Target: alpha-D-phosphohexomutase alpha/beta/alpha domain-containing protein from a Marinimicrobia bacterium.

Target sequence (possibly a single domain): MLIRSISGVRGLVKTDLLPKTCAAYAAGVHAMPPDGVIMIGRDSRPSGEQLSDAMVEILLNYGRDVISLGIVPTPRVQFMVERTDAVAGVVITASHNPIEWNGLKFIRGDGTFFPI

Starting nanobody (VHH), numbered sequentially along the chain: EVQLVESGGGLVQPGGSLRLSCAASGRTSEIKQMAWFRQAPGQEREFVAGIILSDGITLYADSVRGRFTNSRDNSKNTLYLQMNSLRAEDTAVYYCAAARYIDLDKPGSASRFHYWGQGTLVTVSS

The predicted pose of the binder on its target:
């Protein structure tokens, strides 16, 4: 089951938040902001790499320019999106949840969170 | 689609130099990073040198730092690798690779590159 919040979604990485689950969220993060670069960051959770790779692949297939920041804190992604020409951000993280969880947080061009 | 064609490989003595070229054609505006990889017989493909095309920032594997220089021409369609002070362990097939996005997560990982050339053989032998 995916848990929705104002800043994004969370779920179990073995059953609910899979690479293929990212398709609808990638479509939303592509469609909502204007044309421009989308930045992606993640925490160090083992599941984060495959979710990041899936998100990047889908966005590239839409023709979106992407910068993958790698492992960075959520505030760093917010800062980078706010202070550059990037138009949105995605952070792959589940904060303090157990390692079986991950999530997607969505960041507007001004660095604030938004729901998809 | 992007095509990459390497040239400049050959036989050289230890301590010698070679310059490799990689010509990119097709939809080259999609390319955001380029790199050189190499593969010796029985070894995994390894990163040699990379460049982010937008700002010209380069990365080098530790094994080649100070001996190899990555560069590109003003058109940004040709990537060069100047290889100096060559050693027997530099013997490999050298591949040019290109990526569709800027990857600061694993910039030397072959899995991050979408387009590959056919390779050019470099043999360093006395």
């Amino acid at each position: 089951m995916l848990i929705r919040s104002i800043s994004g979604v969370r779920g179990l990485v073995k059953t609910d938040l899979l690479p293929k689950t990212c398709a609808a969220y990638a479509a939303g993060v592509h469609a909502m902001p204007p044309d421009g670069v989308i930045m992606i960051g993640r925490d160090s959770r083992p599941s984060g790499e495959q979710l990041s790779d899936a998100m990047v692949e889908i966005l590239l297939n839409y023709g979106r320019d992407v910068i993958s920041l790698g492992i960075v804190p959520t505030p760093r992604v917010q800062f980078m999106v706010e202070r550059t020409d990037a138009v949105a951000g995605v952070v792959i993280t589940a904060s303090h949840n157990p390692i079986e969880w991950n999530g997607l947080k969505f960041i507007r061009g001004d660095g604030t969170f938004f729901p998809i | 689609e992007v095509q990459l064609v390497e040239s400049g490989g050959g036989l050289v003595q230890p301590g010698g130099s070679l310059r490799l070229s990689c010509a990119a054609s097709g939809r080259t505006s999609e390319i955001k990073q380029m790199a050189w990889f190499r593969q010796a017989p029985g070894q995994e493909r390894e990163f040699v040198a990379g460049i982010i095309l937008s700002d010209g920032i380069t990365l080098y594997a530790d094994s080649v730092r100070g001996r190899f220089t990555n560069s590109r021409d003003n058109s940004k369609n040709t990537l060069y690798l100047q290889m100096n002070s060559l050693r027997a362990e530099d013997t490999a097939v050298y591949y040019c690779a290109a990526a569709r996005y800027i990857d600061l997560d694993k910039p030397g990982s072959a899995s991050r590159f979408h387009y590959w050339g056919q390779g050019t053989l470099v043999t360093v032998s006395s």

All structures and changes in binding described here were computed, and none was measured experimentally.

## Design 1: K32H and R100K

Predicted affinity fell with the binder edits K32H in CDR1 and R100K in CDR3. K32 had formed a salt bridge with target D65, which the shorter, mostly neutral histidine only grazed. R100 had rested against target L60 and hydrogen-bonded to its backbone, whereas lysine hardly reached it despite keeping the charge. Binder K106 also lost its packing against target E49. The starting nanobody remained the parent.

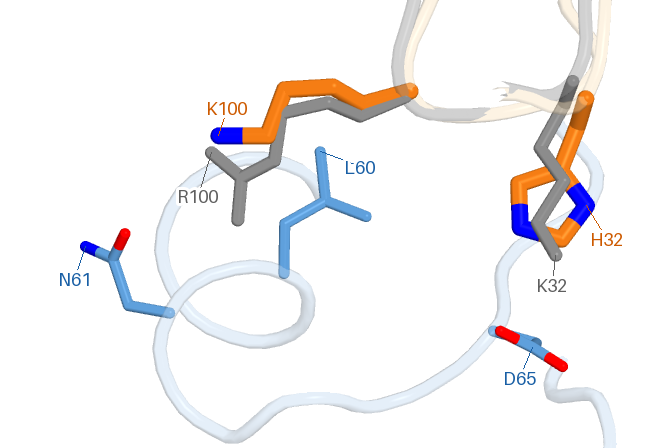
Binder edits K32H and R100K near target L60, N61 and D65, with old side chains gray, new ones orange and target residues blue. Each close-up shows one of several predicted models, with close polar atoms joined by dashes; some don't hold up in repeat predictions, and the text doesn't count them.

## Design 2: I102N and L104T

The CDR3 edits I102N and L104T gave much lower predicted affinity. In the parent, these residues paired with a target strand through backbone hydrogen bonds to V66 and S68, while packing against target I67 and L69. The variant could not be placed reliably on the target. Polar side chains may have given the strand pairing too little hydrophobic support.

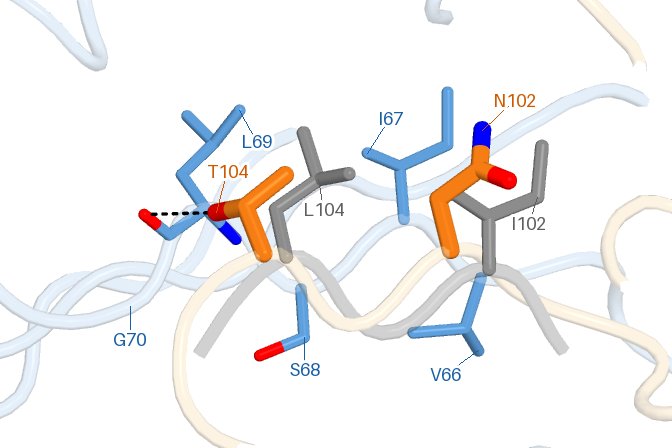
I102N and L104T beside target residues V66 to G70.

## Design 3: K32N and R112H

With K32N and the CDR3 edit R112H, the design greatly underperformed the parent in silico. K32 had formed a salt bridge with target D65, and R112 with both E49 and D53. No dependable binding geometry emerged, plausibly because two largely neutral replacements left these carboxylates without their partners.

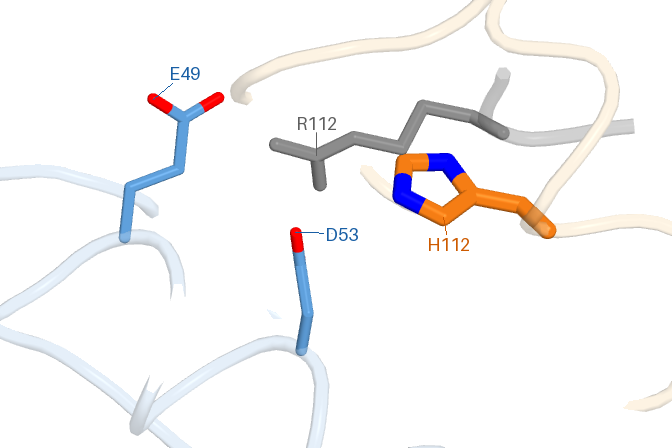
R112H beside target E49 and D53.

## Design 4: L104F and D105S

Predicted affinity fell sharply with L104F and D105S in CDR3. L104 had lain against target L69, while D105 had formed a salt bridge with target R42 and touched G70. The new complex was uncertain, so the cost of phenylalanine's bulk could not be separated from that of serine's missing charge.

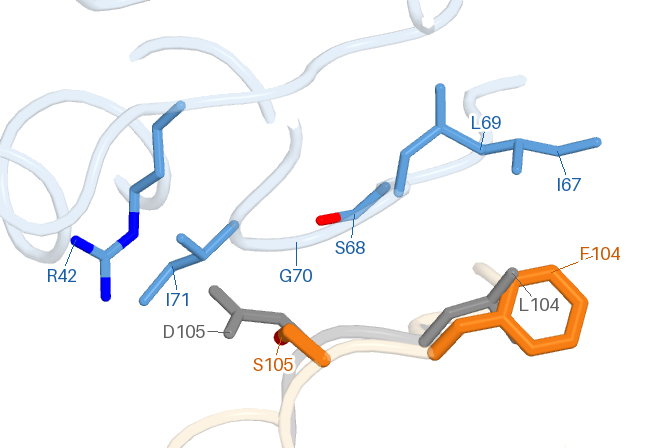
L104F and D105S near target R42, L69 and G70.

## Design 5: K32I and D103E

Combining K32I with D103E in CDR3 left predicted affinity far lower. Isoleucine could not replace the charge that K32 had offered target D65, whereas D103 had only brushed target S68. The lost salt bridge was a plausible cause, but the binder's placement was unresolved and the longer glutamate may also have contributed.

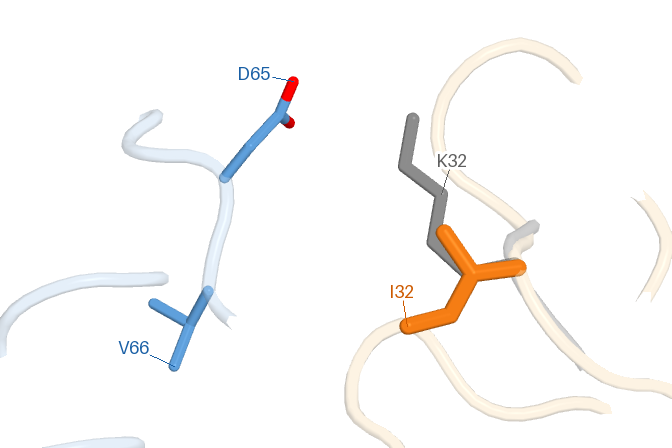
K32I near target D65 and V66, with the variant overlaid on the parent's pose.

## Design 6: R100Q and L104I

The design carrying R100Q and L104I underperformed by a wide margin in silico. R100 had engaged target L60, and L104 had engaged target S68 and L69, but the new model was too uncertain to assign contacts. Glutamine's shorter reach or isoleucine's branching near the paired backbone may have disturbed the fit.

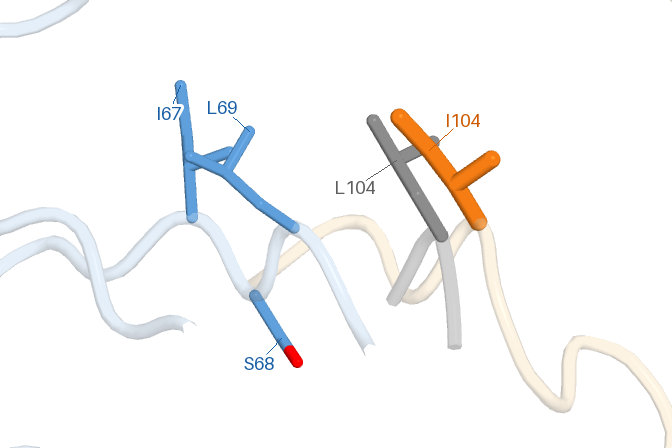
L104I beside target I67, S68 and L69.

## Design 7: Y101F and D105N

After the CDR3 edits Y101F and D105N, predicted affinity was much lower. Y101 had covered target V56, L60, V66 and S68, and D105 had paired with target R42. The edits largely preserved shape, removing a hydroxyl and a negative charge, yet no reliable complex resulted. This suggested that shape alone was insufficient.

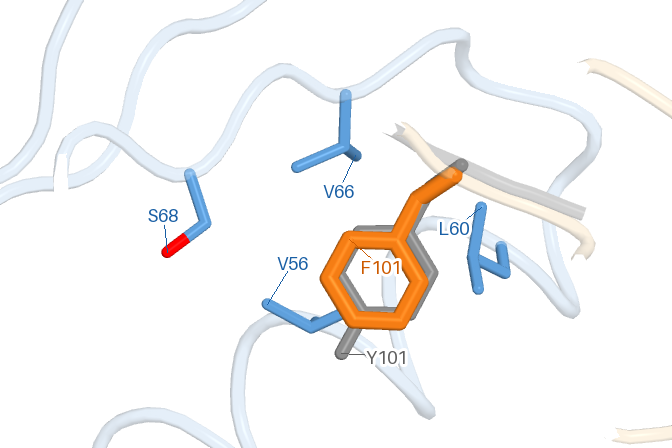
Y101F among target V56, L60, V66 and S68.

## Design 8: I102L and D105S

A large fall in predicted affinity followed I102L and D105S. Leucine retained the hydrophobic character that I102 had presented to target I67, but serine could not reproduce the salt bridge to target R42. Although the bound arrangement was unclear, the recurring loss of the D105 charge offered a likely explanation.

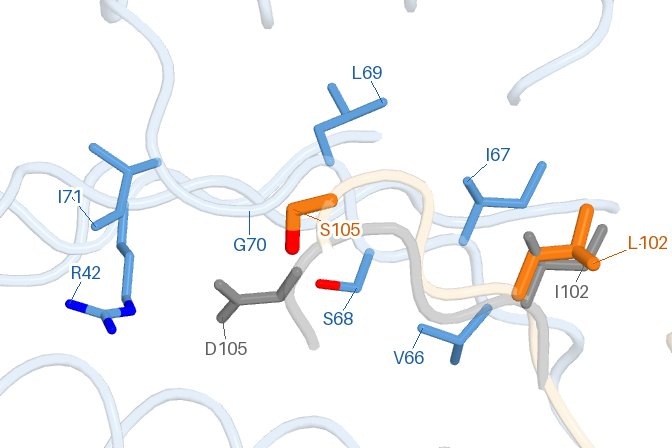
I102L and D105S near target R42 and residues V66 to I71.

## Design 9: D103A and D105N

Predicted affinity was far below the parent's with D103A and D105N. Together they removed two negative charges from CDR3, and the binder had no well-defined position on the target. D105 seemed the greater loss, since it had paired with target R42 while D103 had made only glancing contact with S68.

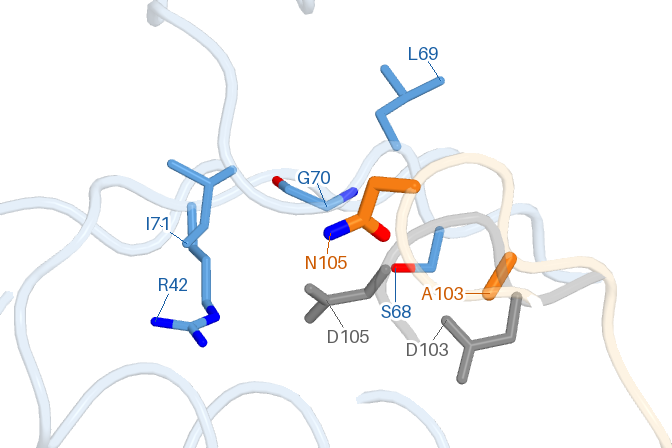
D103A and D105N near target R42, S68 and G70.

## Design 10: L104N and K106P

The CDR3 pair L104N and K106P strongly underperformed in silico. L104 had contacted target S68 and L69, and K106 had lain along target E49 in a salt bridge. The new contacts could not be established. Asparagine's polarity, the missing lysine charge and proline's backbone constraint were all possible causes.

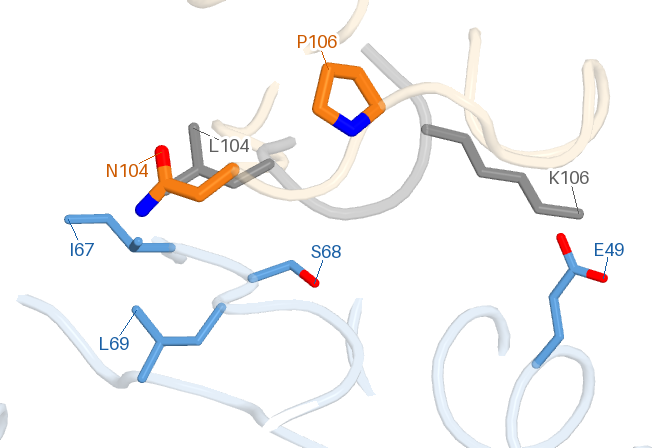
L104N and K106P near target E49, S68 and L69.

## Design 11: L53V and R112Y

Predicted affinity fell steeply when L53V in CDR2 accompanied R112Y. Binder L53 had made no persistent target contact, whereas R112 had bridged target E49 and D53. The variant gave no trustworthy complex, but placing neutral tyrosine opposite this acidic pair was the likelier problem. The starting nanobody was still the parent.

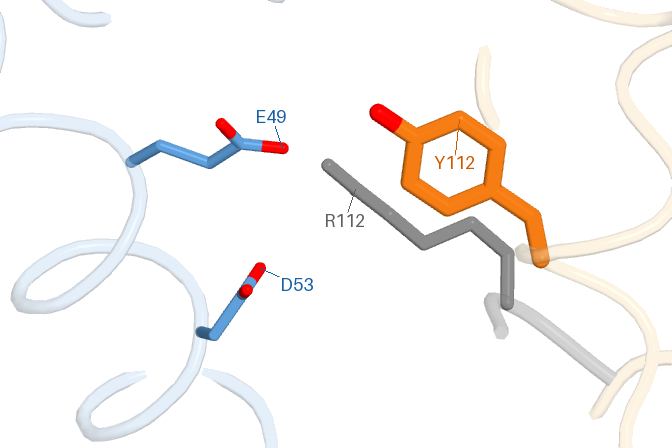
R112Y beside target E49 and D53.

## Design 12: M34Q and I57S

Predicted affinity rose with M34Q in CDR1 and I57S in CDR2. Neither position touched the target consistently before or after, so the contacts did not explain the gain. Both edits exchanged a hydrophobic side chain for a polar one and may have acted through the binder's own loop structure. This design became the parent.

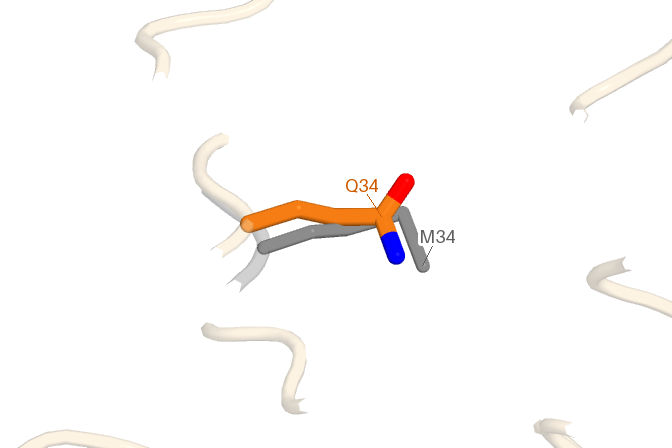
M34Q, with no target residue close enough to be drawn.

## Design 13: G108R and R112Y

Adding G108R and R112Y in CDR3 gave far lower predicted affinity than the new parent's. The salt bridges from R112 to target E49 and D53 disappeared, and tyrosine made no lasting contact in their place. Position 108 remained out of steady contact, so its new arginine did not take over that role.

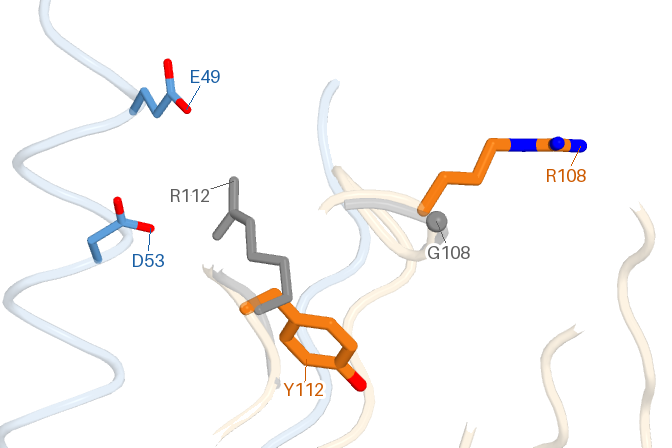
G108R and R112Y with target E49 and D53.

## Design 14: L53V and F113Y

With L53V in CDR2 and F113Y in CDR3, the design outperformed the parent in silico. One edit shortened an aliphatic side chain, and the other added a hydroxyl next to binder R112. Neither position had stable target contacts in either form, leaving the gain unexplained. Both edits joined M34Q and I57S in the parent.

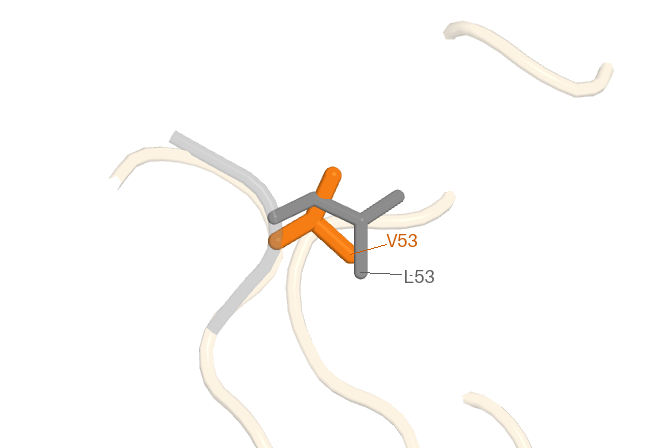
L53V, with no target residue near enough to appear.

## Design 15: D55N and R112Y

The CDR2 edit D55N, combined with R112Y, produced a large fall in predicted affinity. Position 55 did not consistently engage the target as either residue. Tyrosine again gave up the salt bridges to target E49 and D53, and binder K106 lost its packing against E49, pointing to this acidic patch as the probable source.

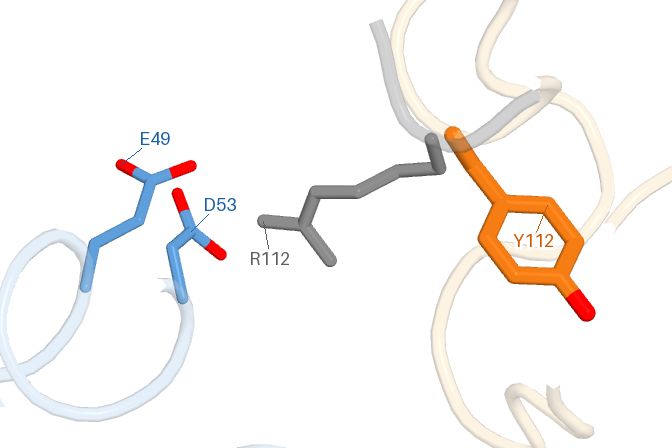
R112Y near target E49 and D53.

## Design 16: Y101F and D105N

On the updated parent, Y101F and D105N again gave much lower predicted affinity. This time the contacts could be compared: F101 retained those with target V56, L60, V66 and S68, while N105 still touched G70 but lost the R42 salt bridge. Binder L104 gained packing against target I67, and K106 lost its packing against target E49. The missing salt bridge was the most direct explanation, although a role for the tyrosine hydroxyl was not excluded.

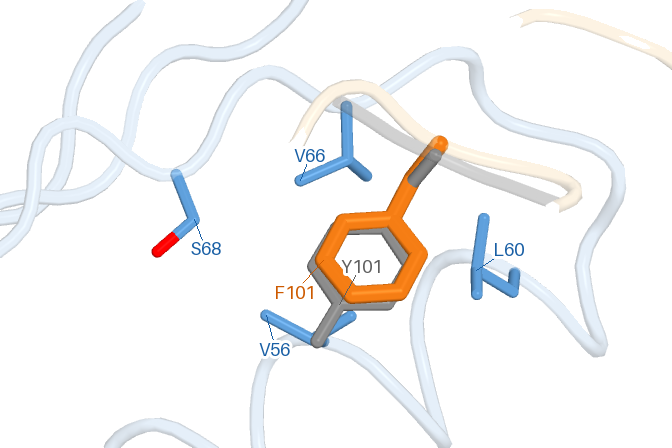
Y101F with target V56, L60, V66 and S68.

## Design 17: G108R and R112Y

Repeated on the parent containing V53 and Y113, G108R and R112Y underperformed heavily in silico. Neither new side chain held a target contact, and the R112 salt bridges to target E49 and D53 were lost. The intervening edits had apparently not reduced the need for arginine at 112.

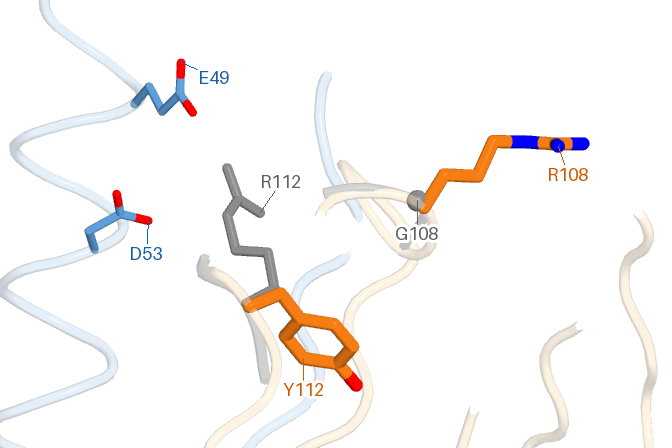
G108R and R112Y shown with target E49 and D53.

## Design 18: R100L and Y101I

Predicted affinity fell greatly with R100L and Y101I. Leucine still leaned against target L60 but lacked arginine's hydrogen bond to its backbone. Isoleucine kept contact with target V56, L60 and V66 but no longer reached S68. Hydrophobic contact alone therefore seemed inadequate here, though neither edit was tested separately.

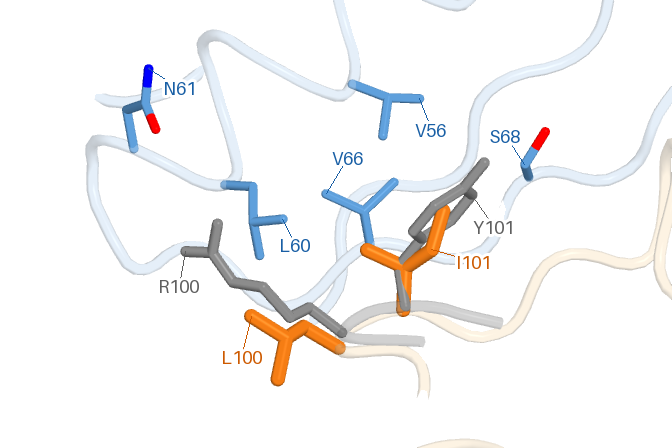
R100L and Y101I near target V56, L60, V66 and S68.

## Final design

Design 14 was the best overall. It carried M34Q, L53V, I57S and F113Y, with a confidently modeled interface and far higher predicted affinity than the starting nanobody.

Final sequence: EVQLVESGGGLVQPGGSLRLSCAASGRTSEIKQQAWFRQAPGQEREFVAGIIVSDGSTLYADSVRGRFTNSRDNSKNTLYLQMNSLRAEDTAVYYCAAARYIDLDKPGSASRYHYWGQGTLVTVSS

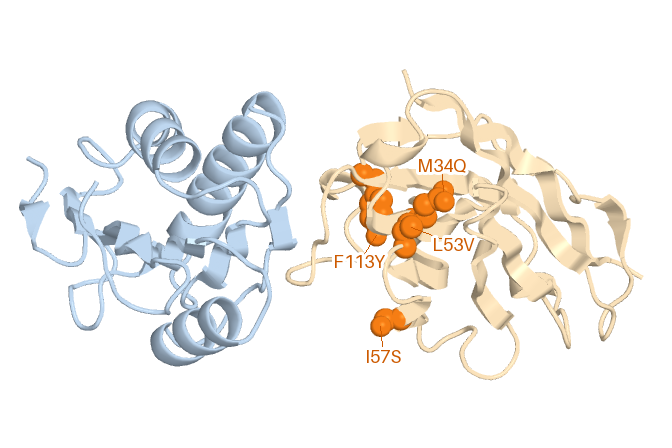
The final complex, with the target pale blue, the binder pale orange and side chains that differ from the start as orange spheres.

The predictions favored a CDR3 that paired its backbone with target V66 and S68, supported by aliphatic I102 and L104 against target I67 and L69. They also favored an aromatic residue at 101 spanning the target's helix and strand, and arginine at 100 donating a hydrogen bond to the target L60 backbone. Complementary charges surrounded this core: binder K32 met target D65, D105 met R42, K106 met E49, and R112 met both E49 and D53. In the final model, K106 also lay near the like-charged target R42.

The changes most consistently disfavored were removing the negative charge at 105 or the positive charge at 112. Designs that neutralized K32 or made 102 or 104 polar also had lower predicted affinity, although paired edits left individual contributions uncertain. Overall, the predictions favored preserving the contacting side chains, even against conservative replacements, and making changes at CDR positions outside the direct interface.